Q: How does the starting design, an 84-residue minibinder, sit on its target, the phosphocarrier protein HPr from Planctomycetota?

Target sequence: MAIEREIVVKNREGLHFRPIMQFVDTASRFTSRVAVRCNDREADGRSPMELLMLVATQATRVVILTDGPDEAAAAEALAKLFETGFGEA

Starting design: SEKERERLRRRFKSWMEQAKLALDEIAEYAKLRDPAGEEEKKRIIKLAKRFLQEFVEYIKERIKDDPELQKIIEEIEEELKKLQ

Predicted starting complex, target first:
């Protein structure tokens, strides 16, 4: 079934506008359902506002959830964004 | 194409309506009295204001001359001014 991937936010500013739009753009390449859980909240991974309201700051643990035909590729691509700190320090 | 632009307009309107809901949540959070967490509260509010300002500009750059969308944007900008 669904894939759950736990990741730690590395970049100093966390999930602010630029990372959120990178995440949404990346998620748009896949057909699987994408969700992100953080701070006892869950966000639709295709909704910039829901992702903002997670308040995922540096060092925060998040869980990426993907469910669908391309769930493994989606999870890997989205996890890589976090692993590289969205290209930010 | 006109179909593509209409789909984009609907998506942005949906996102802006979600932004209004998020502003309500942020305003409620701002009212919470938490002396121990006041600095964190201020930081989160500042982050949300910056995000929404950037989001409004993102939409303006991609859709121009849409009266319904412009009205929603103005409502959001007005609500942002109220946020302390």
């Amino acid at each position: 079934m669904a894939i759950e991937r736990e990741i730690v936010v590395k970049n100093r500013e966390g999930l602010h506008f630029r990372p959120i739009m990178q995440f949404v753009d990346t998620a748009s390449r896949f057909t699987s359902r994408v969700a992100v859980r953080c701070n006892d909240r869950e966000a639709d991974g295709r909704s910039p506002m829901e992702l903002l309201m997670l308040v995922a700051t540096q060092a925060t643990r998040v869980v990426i959830l993907t469910d669908g035909p391309d769930e493994a590729a989606a999870a890997e691509a989205l996890a890589k964004l976090f692993e590289t700190g969205f290209g930010e320090a | 194409s006109e179909k593509e632009r209409e789909r984009l307009r609907r998506r942005f309107k949906s996102w802006m309506e979600q932004a209004k809901l998020a502003l309500d949540e942020i305003a409620e959070y701002a009212k919470l009295r938490d002396p121990a967490g006041e600095e964190e509260k201020k930081r989160i509010i500042k982050l949300a204001k910056r995000f929404l300002q950037e989001f409004v500009e993102y939409i303006k750059e991609r859709i121009k001359d849409d009266p319904e969308l412009q009205k929603i944007i103005e409502e959001i900008e007005e609500e942002l001014k109220k946020l302390q």

A: All structures and binding outcomes here are computed, not measured. From binder helix 1, W15 lies against target M21 and P48, while Q18, A19 and A22 gather around target M49. From helix 2, F51, E54, F55 and Y58 meet target F17, with both phenylalanines also reaching target P48 and M49. Each trial is compared with the parent, the best design so far.

Q: What does the binder mutation F51A, in helix 2, do?

A: It is expected to reduce affinity. The ring contacts target H16, F17, I20, P48, M49 and L52, and with alanine no reliable bound arrangement emerges. A methyl group may offer too little to replace those interactions.

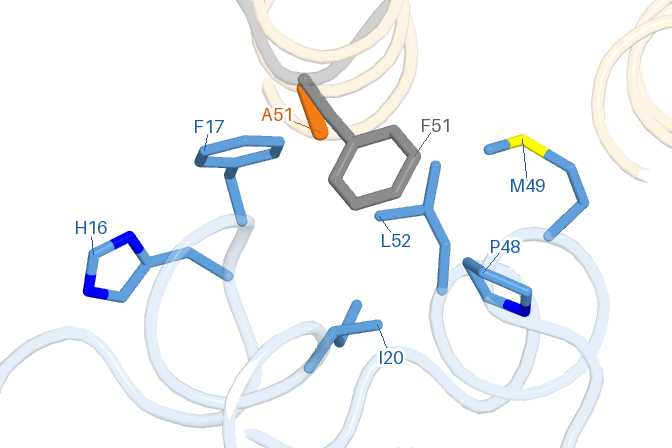
F51A beside target H16, F17, I20, P48, M49 and L52, with the old side chain gray, the new one orange and target residues blue. The close-ups each come from a single predicted structure, whose polar contacts are dashed; only those that persist from model to model count as bonds in the text.

Q: And I26M, in helix 1?

A: Predicted binding is about the same, so the parent stays. Isoleucine rests on target M53, whereas methionine finds no lasting partner, suggesting that this contact contributes little.

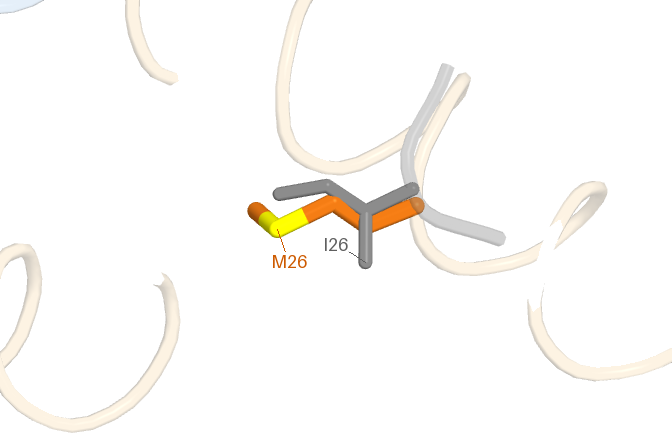
I26M, with the old binder overlaid on the new pose and no target residue near enough to draw.

Q: What about a charged residue in helix 2, with F51D?

A: The calculation rates it level with the parent, which is retained. Aspartate touches target H16, F17 and L52 and hydrogen-bonds to the F17 backbone. The binder shifts: its Y29 reaches target V55, its own L52 meets target L52, and its F55 gains target I20, while its W15 leaves target M21. These new interactions may compensate for the missing ring in a way alanine cannot.

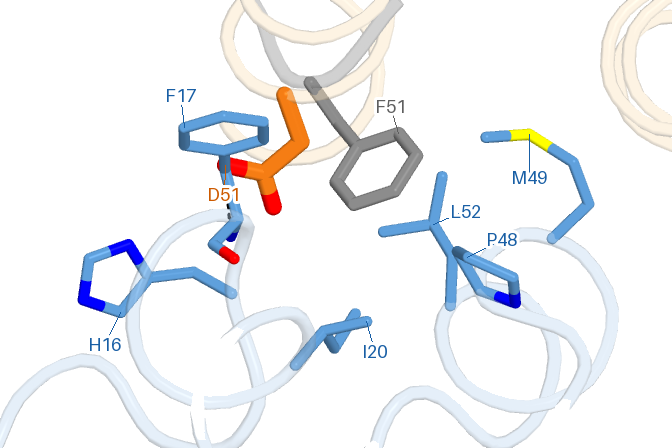
F51D among target H16, F17, I20, P48, M49 and L52.

Q: How does F55A fare, one turn along?

A: It is a far poorer predicted binder. F55 covers target F17, P48 and M49, and the alanine variant cannot be placed with confidence. This nonpolar patch probably needs a large side chain to shield it from water.

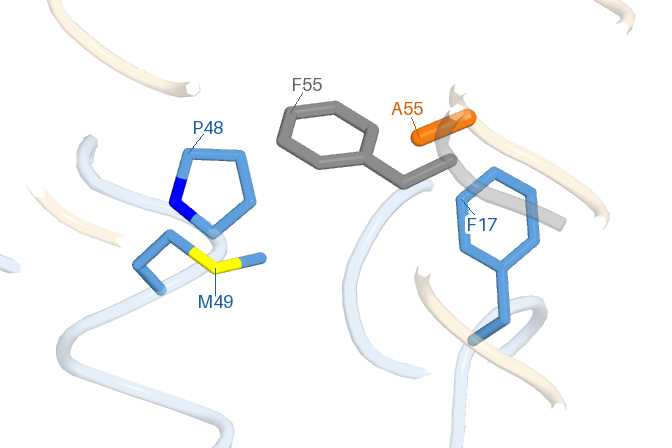
F55A overlaid on the parent's pose, with target F17, P48 and M49.

Q: What happens with A48V, also in helix 2?

A: This mutation is expected to enhance affinity, and the variant becomes the parent. Alanine only grazes target L52, while valine brushes target M49, L52 and M53. The contacts remain light, but the extra methyl groups plausibly fill space beside these hydrophobic residues.

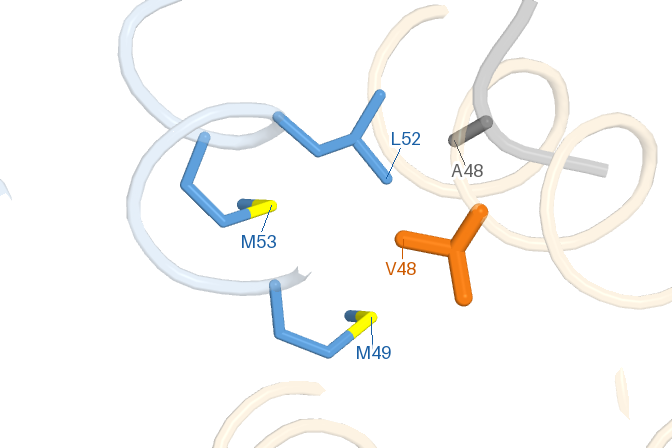
A48V near target M49, L52 and M53.

Q: Suppose A19S in helix 1 joins L47P and F51Y in helix 2?

A: Predicted binding is much weaker, with no dependable pose. In the parent, A19 meets target M49, L47 meets target L52, and F51 lies among target F17, I20, P48, M49 and L52. Proline could disrupt the helix, and the new hydroxyls could be costly to bury, but their effects cannot be separated.

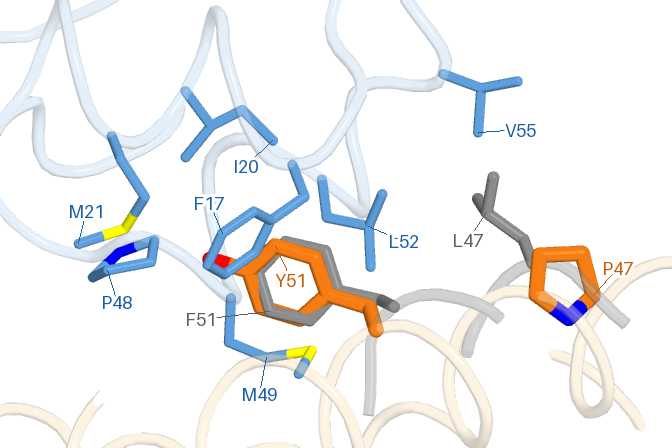
F51Y and L47P with target F17, I20, M21, P48, M49, L52 and V55.

Q: And L47P with F55E and Y58L, all in helix 2?

A: The calculation strongly disfavors the set and leaves its placement uncertain. Beforehand, L47 touches target L52, F55 touches target F17, and Y58 spans target F17 and M21. Losing aromatic surface, adding charge near nonpolar residues and putting proline in a helix are all possible causes.

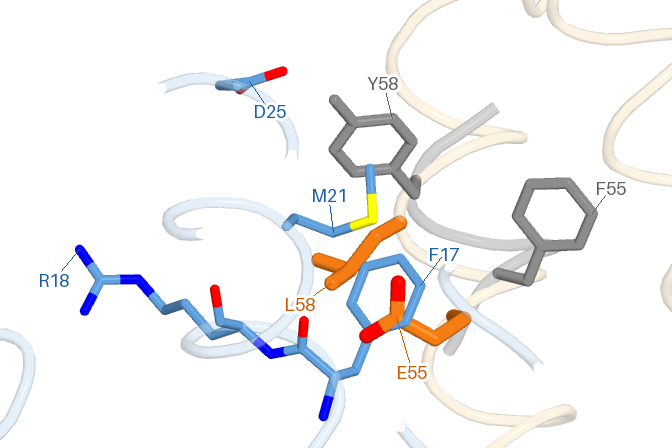
F55E and Y58L overlaid on the parent's pose, with target F17, R18, M21 and D25.

Q: Does Q18S, in helix 1, matter?

A: Expected affinity hardly moves, and Q18 stays. Glutamine hydrogen-bonds to target S47, while the shorter serine only skims target S47 and M49. The bond seems to add little, perhaps because water can satisfy the same groups.

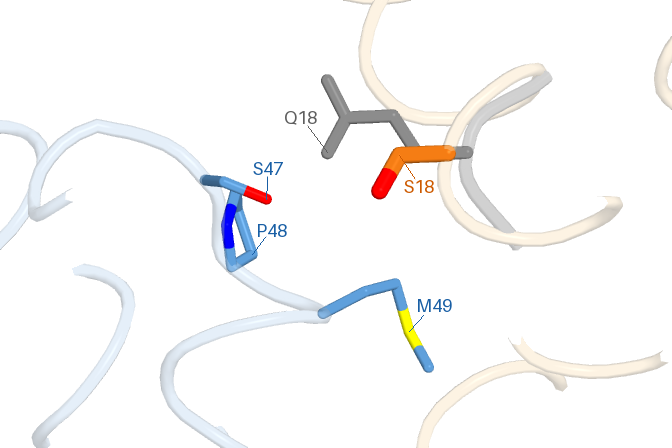
Q18S beside target S47, P48 and M49.

Q: What comes of W15L, L47F and I73L, one in each helix?

A: They give a much poorer predicted binder that lacks a convincing pose. The parent's W15 covers target M21, V24 and P48, and its L47 meets target L52, while I73 has no stable target contact. Shrinking the tryptophan or crowding position 47 might be responsible, though this trial isolates neither.

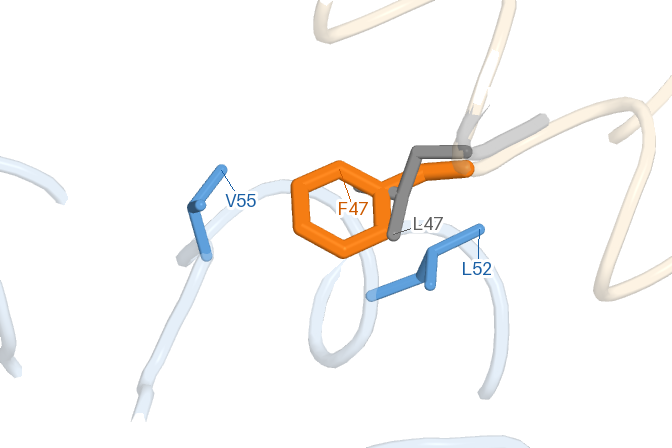
L47F overlaid on the parent's pose, with target L52 and V55.

Q: How about R11Y alone, in helix 1?

A: It is expected to reduce affinity sharply. In this parent, R11 forms a salt bridge with target D25, which neutral tyrosine cannot do, and the variant has no well-defined binding mode. Either the lost charge or an awkwardly placed ring could account for that.

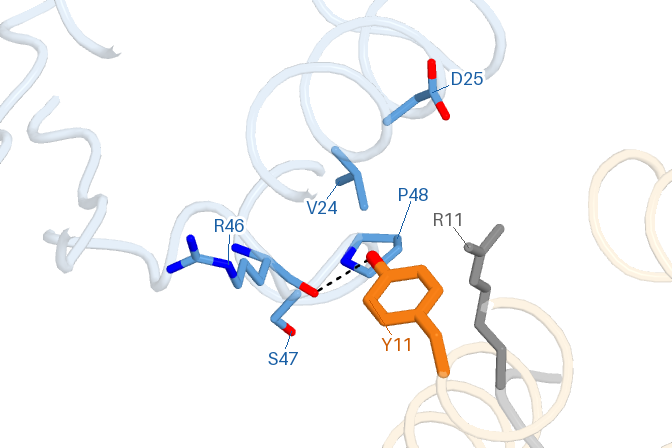
R11Y with target V24, D25, R46, S47 and P48.

Q: What if A19R in helix 1 accompanies F51Y and E54P in helix 2?

A: That combination is heavily disfavored by the calculation, and no trustworthy complex emerges. In the parent, A19 sits against target M49, F51 occupies the patch around target I20 and P48, and E54 leans on target F17. Arginine may be too bulky and proline may distort the helix. F51Y again comes with other mutations, so its own effect is unknown.

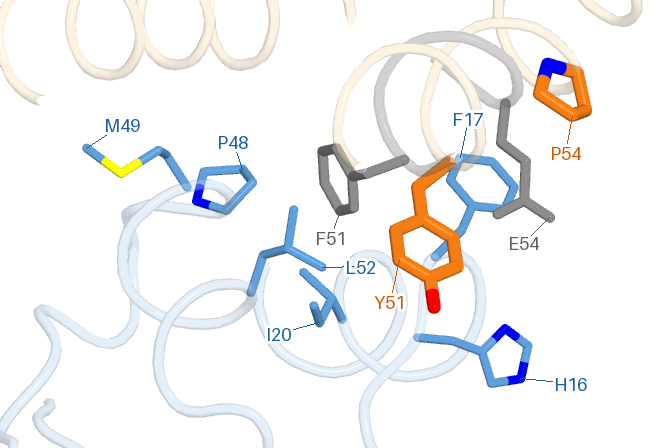
F51Y and E54P with target H16, F17, I20, P48, M49 and L52.

Q: What does A22L do in helix 1?

A: Predicted binding is much stronger, and A22L joins A48V in the parent. Alanine scarcely reaches target M49, but leucine settles against both M49 and M53. That target M49 also gains contact with binder F55 and loses it with binder F51. Flexible methionines accommodate branched hydrocarbon side chains well, so better hydrophobic packing is the likely reason.

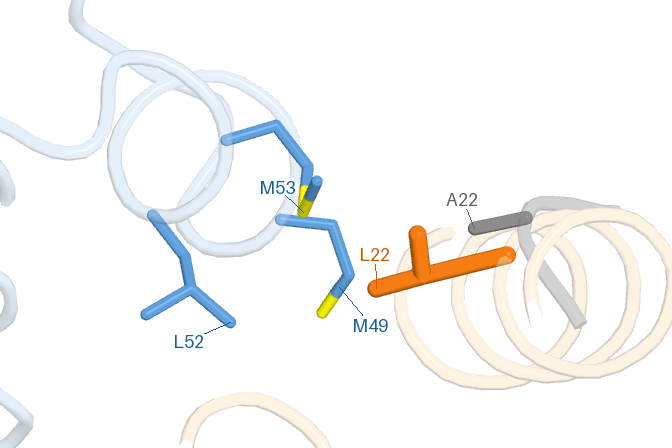
A22L beside target M49, L52 and M53.

Q: And R11S and W15V in helix 1, plus F55V in helix 2?

A: The result is a far poorer predicted binder, with no secure placement. R11 now only grazes target S28. W15, however, covers target M21, V24, P48 and M49 and hydrogen-bonds to the target R46 backbone, while F55 contacts target F17, M21, P48 and M49. Valines probably cannot span those surfaces, though no single mutation can be blamed.

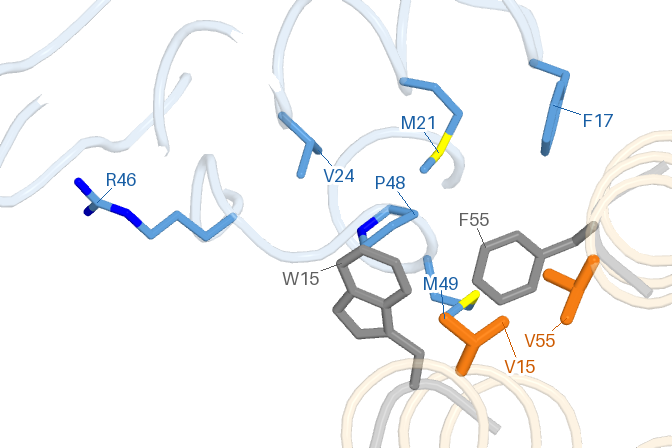
W15V and F55V overlaid on the parent's pose, with target F17, M21, V24, R46, P48 and M49.

Q: How does I59V, in helix 2, compare?

A: The calculation is essentially indifferent, so I59 remains. Neither side chain keeps contact with the target, and the binder appears to tolerate losing a methyl group here.

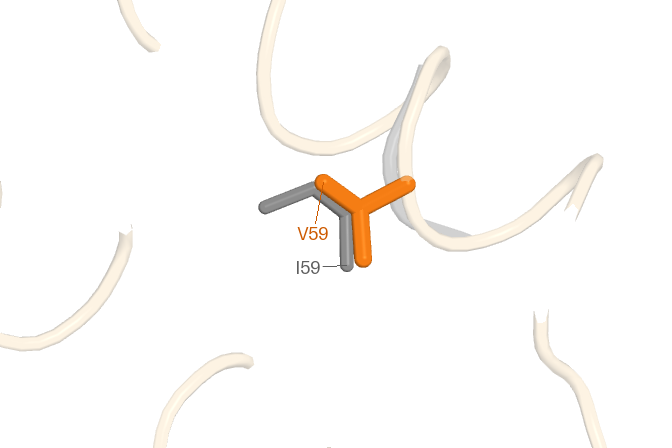
I59V, with no target residue close enough to show.

Q: What about M16L in helix 1, G37K in a loop and R50D in helix 2?

A: Together they make a better predicted binder and are carried forward. None of these positions steadily touches the target before or after, and binder F55 loses its contact with target M21, so the contacts do not explain the gain. An effect on the binder's own fold is possible.

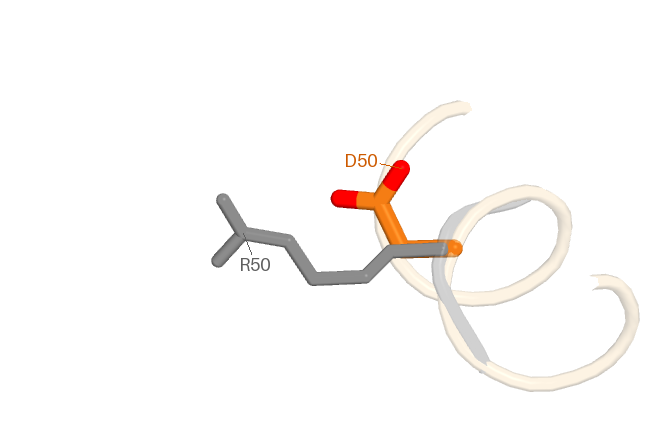
R50D, with no target residue near enough to appear.

Q: What follows from W15L in helix 1 with L47Y and F55A in helix 2?

A: Predicted binding is far weaker. L15 reaches only target F17 and P48, without the bond to the target R46 backbone, and A55 retains only target F17. Y47 keeps leucine's contacts with target L52 and V55 and adds a hydrogen bond to that L52's backbone.

Elsewhere, binder R11 regains its salt bridge to target D25 and binder F51 regains target M49. However, binder Q18 loses its bond to target S47, and binder A19 and L22 lose target M49 and M53, respectively. The added contacts apparently cannot offset losing the large rings, although the mutations are not separated here.

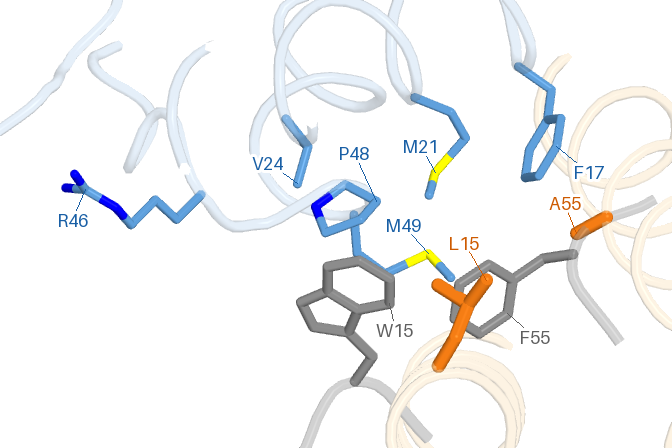
W15L and F55A with target F17, M21, V24, R46, P48 and M49.

Q: Which design comes out best overall?

A: The one carrying M16L, A22L, G37K, A48V and R50D. It is a far better predicted binder than the start, and its interface is modelled with confidence.

Final sequence: SEKERERLRRRFKSWLEQAKLLLDEIAEYAKLRDPAKEEEKKRIIKLVKDFLQEFVEYIKERIKDDPELQKIIEEIEEELKKLQ

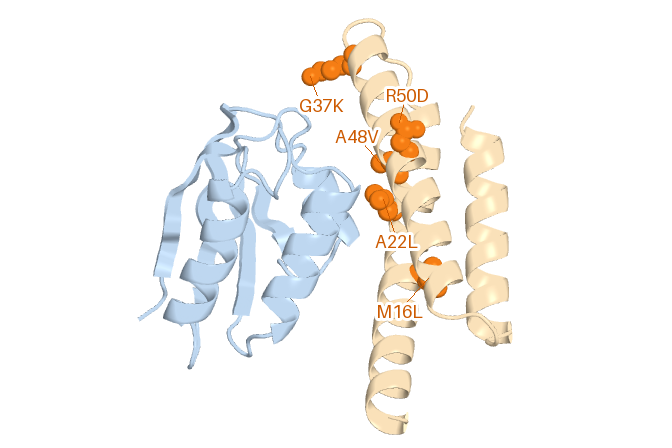
The whole final complex, with the target pale blue, the binder pale orange and side chains that differ from the start as orange spheres.

Q: So what does this target want from a binder?

A: The predictions favor hydrophobic coverage of target F17, M21, P48, M49, L52 and M53. On the binder, the clearest support is for a large ring at 55, leucine at 22 and valine at 48, each preferred to alanine. Tryptophan at 15 also looks valuable, though it is only replaced in combinations. Binder A19, L47, E54 and Y58 fill out the interface, with the same caveat. Position 51 accepts phenylalanine or, with a shifted pose, aspartate, while the hydrogen bond from binder Q18 seems dispensable. Away from the interface, M16L, G37K and R50D are favored as a group.

The predictions disfavor alanine at binder 51 or 55, tyrosine in place of R11, and combinations that shrink W15 or put proline into helix 2.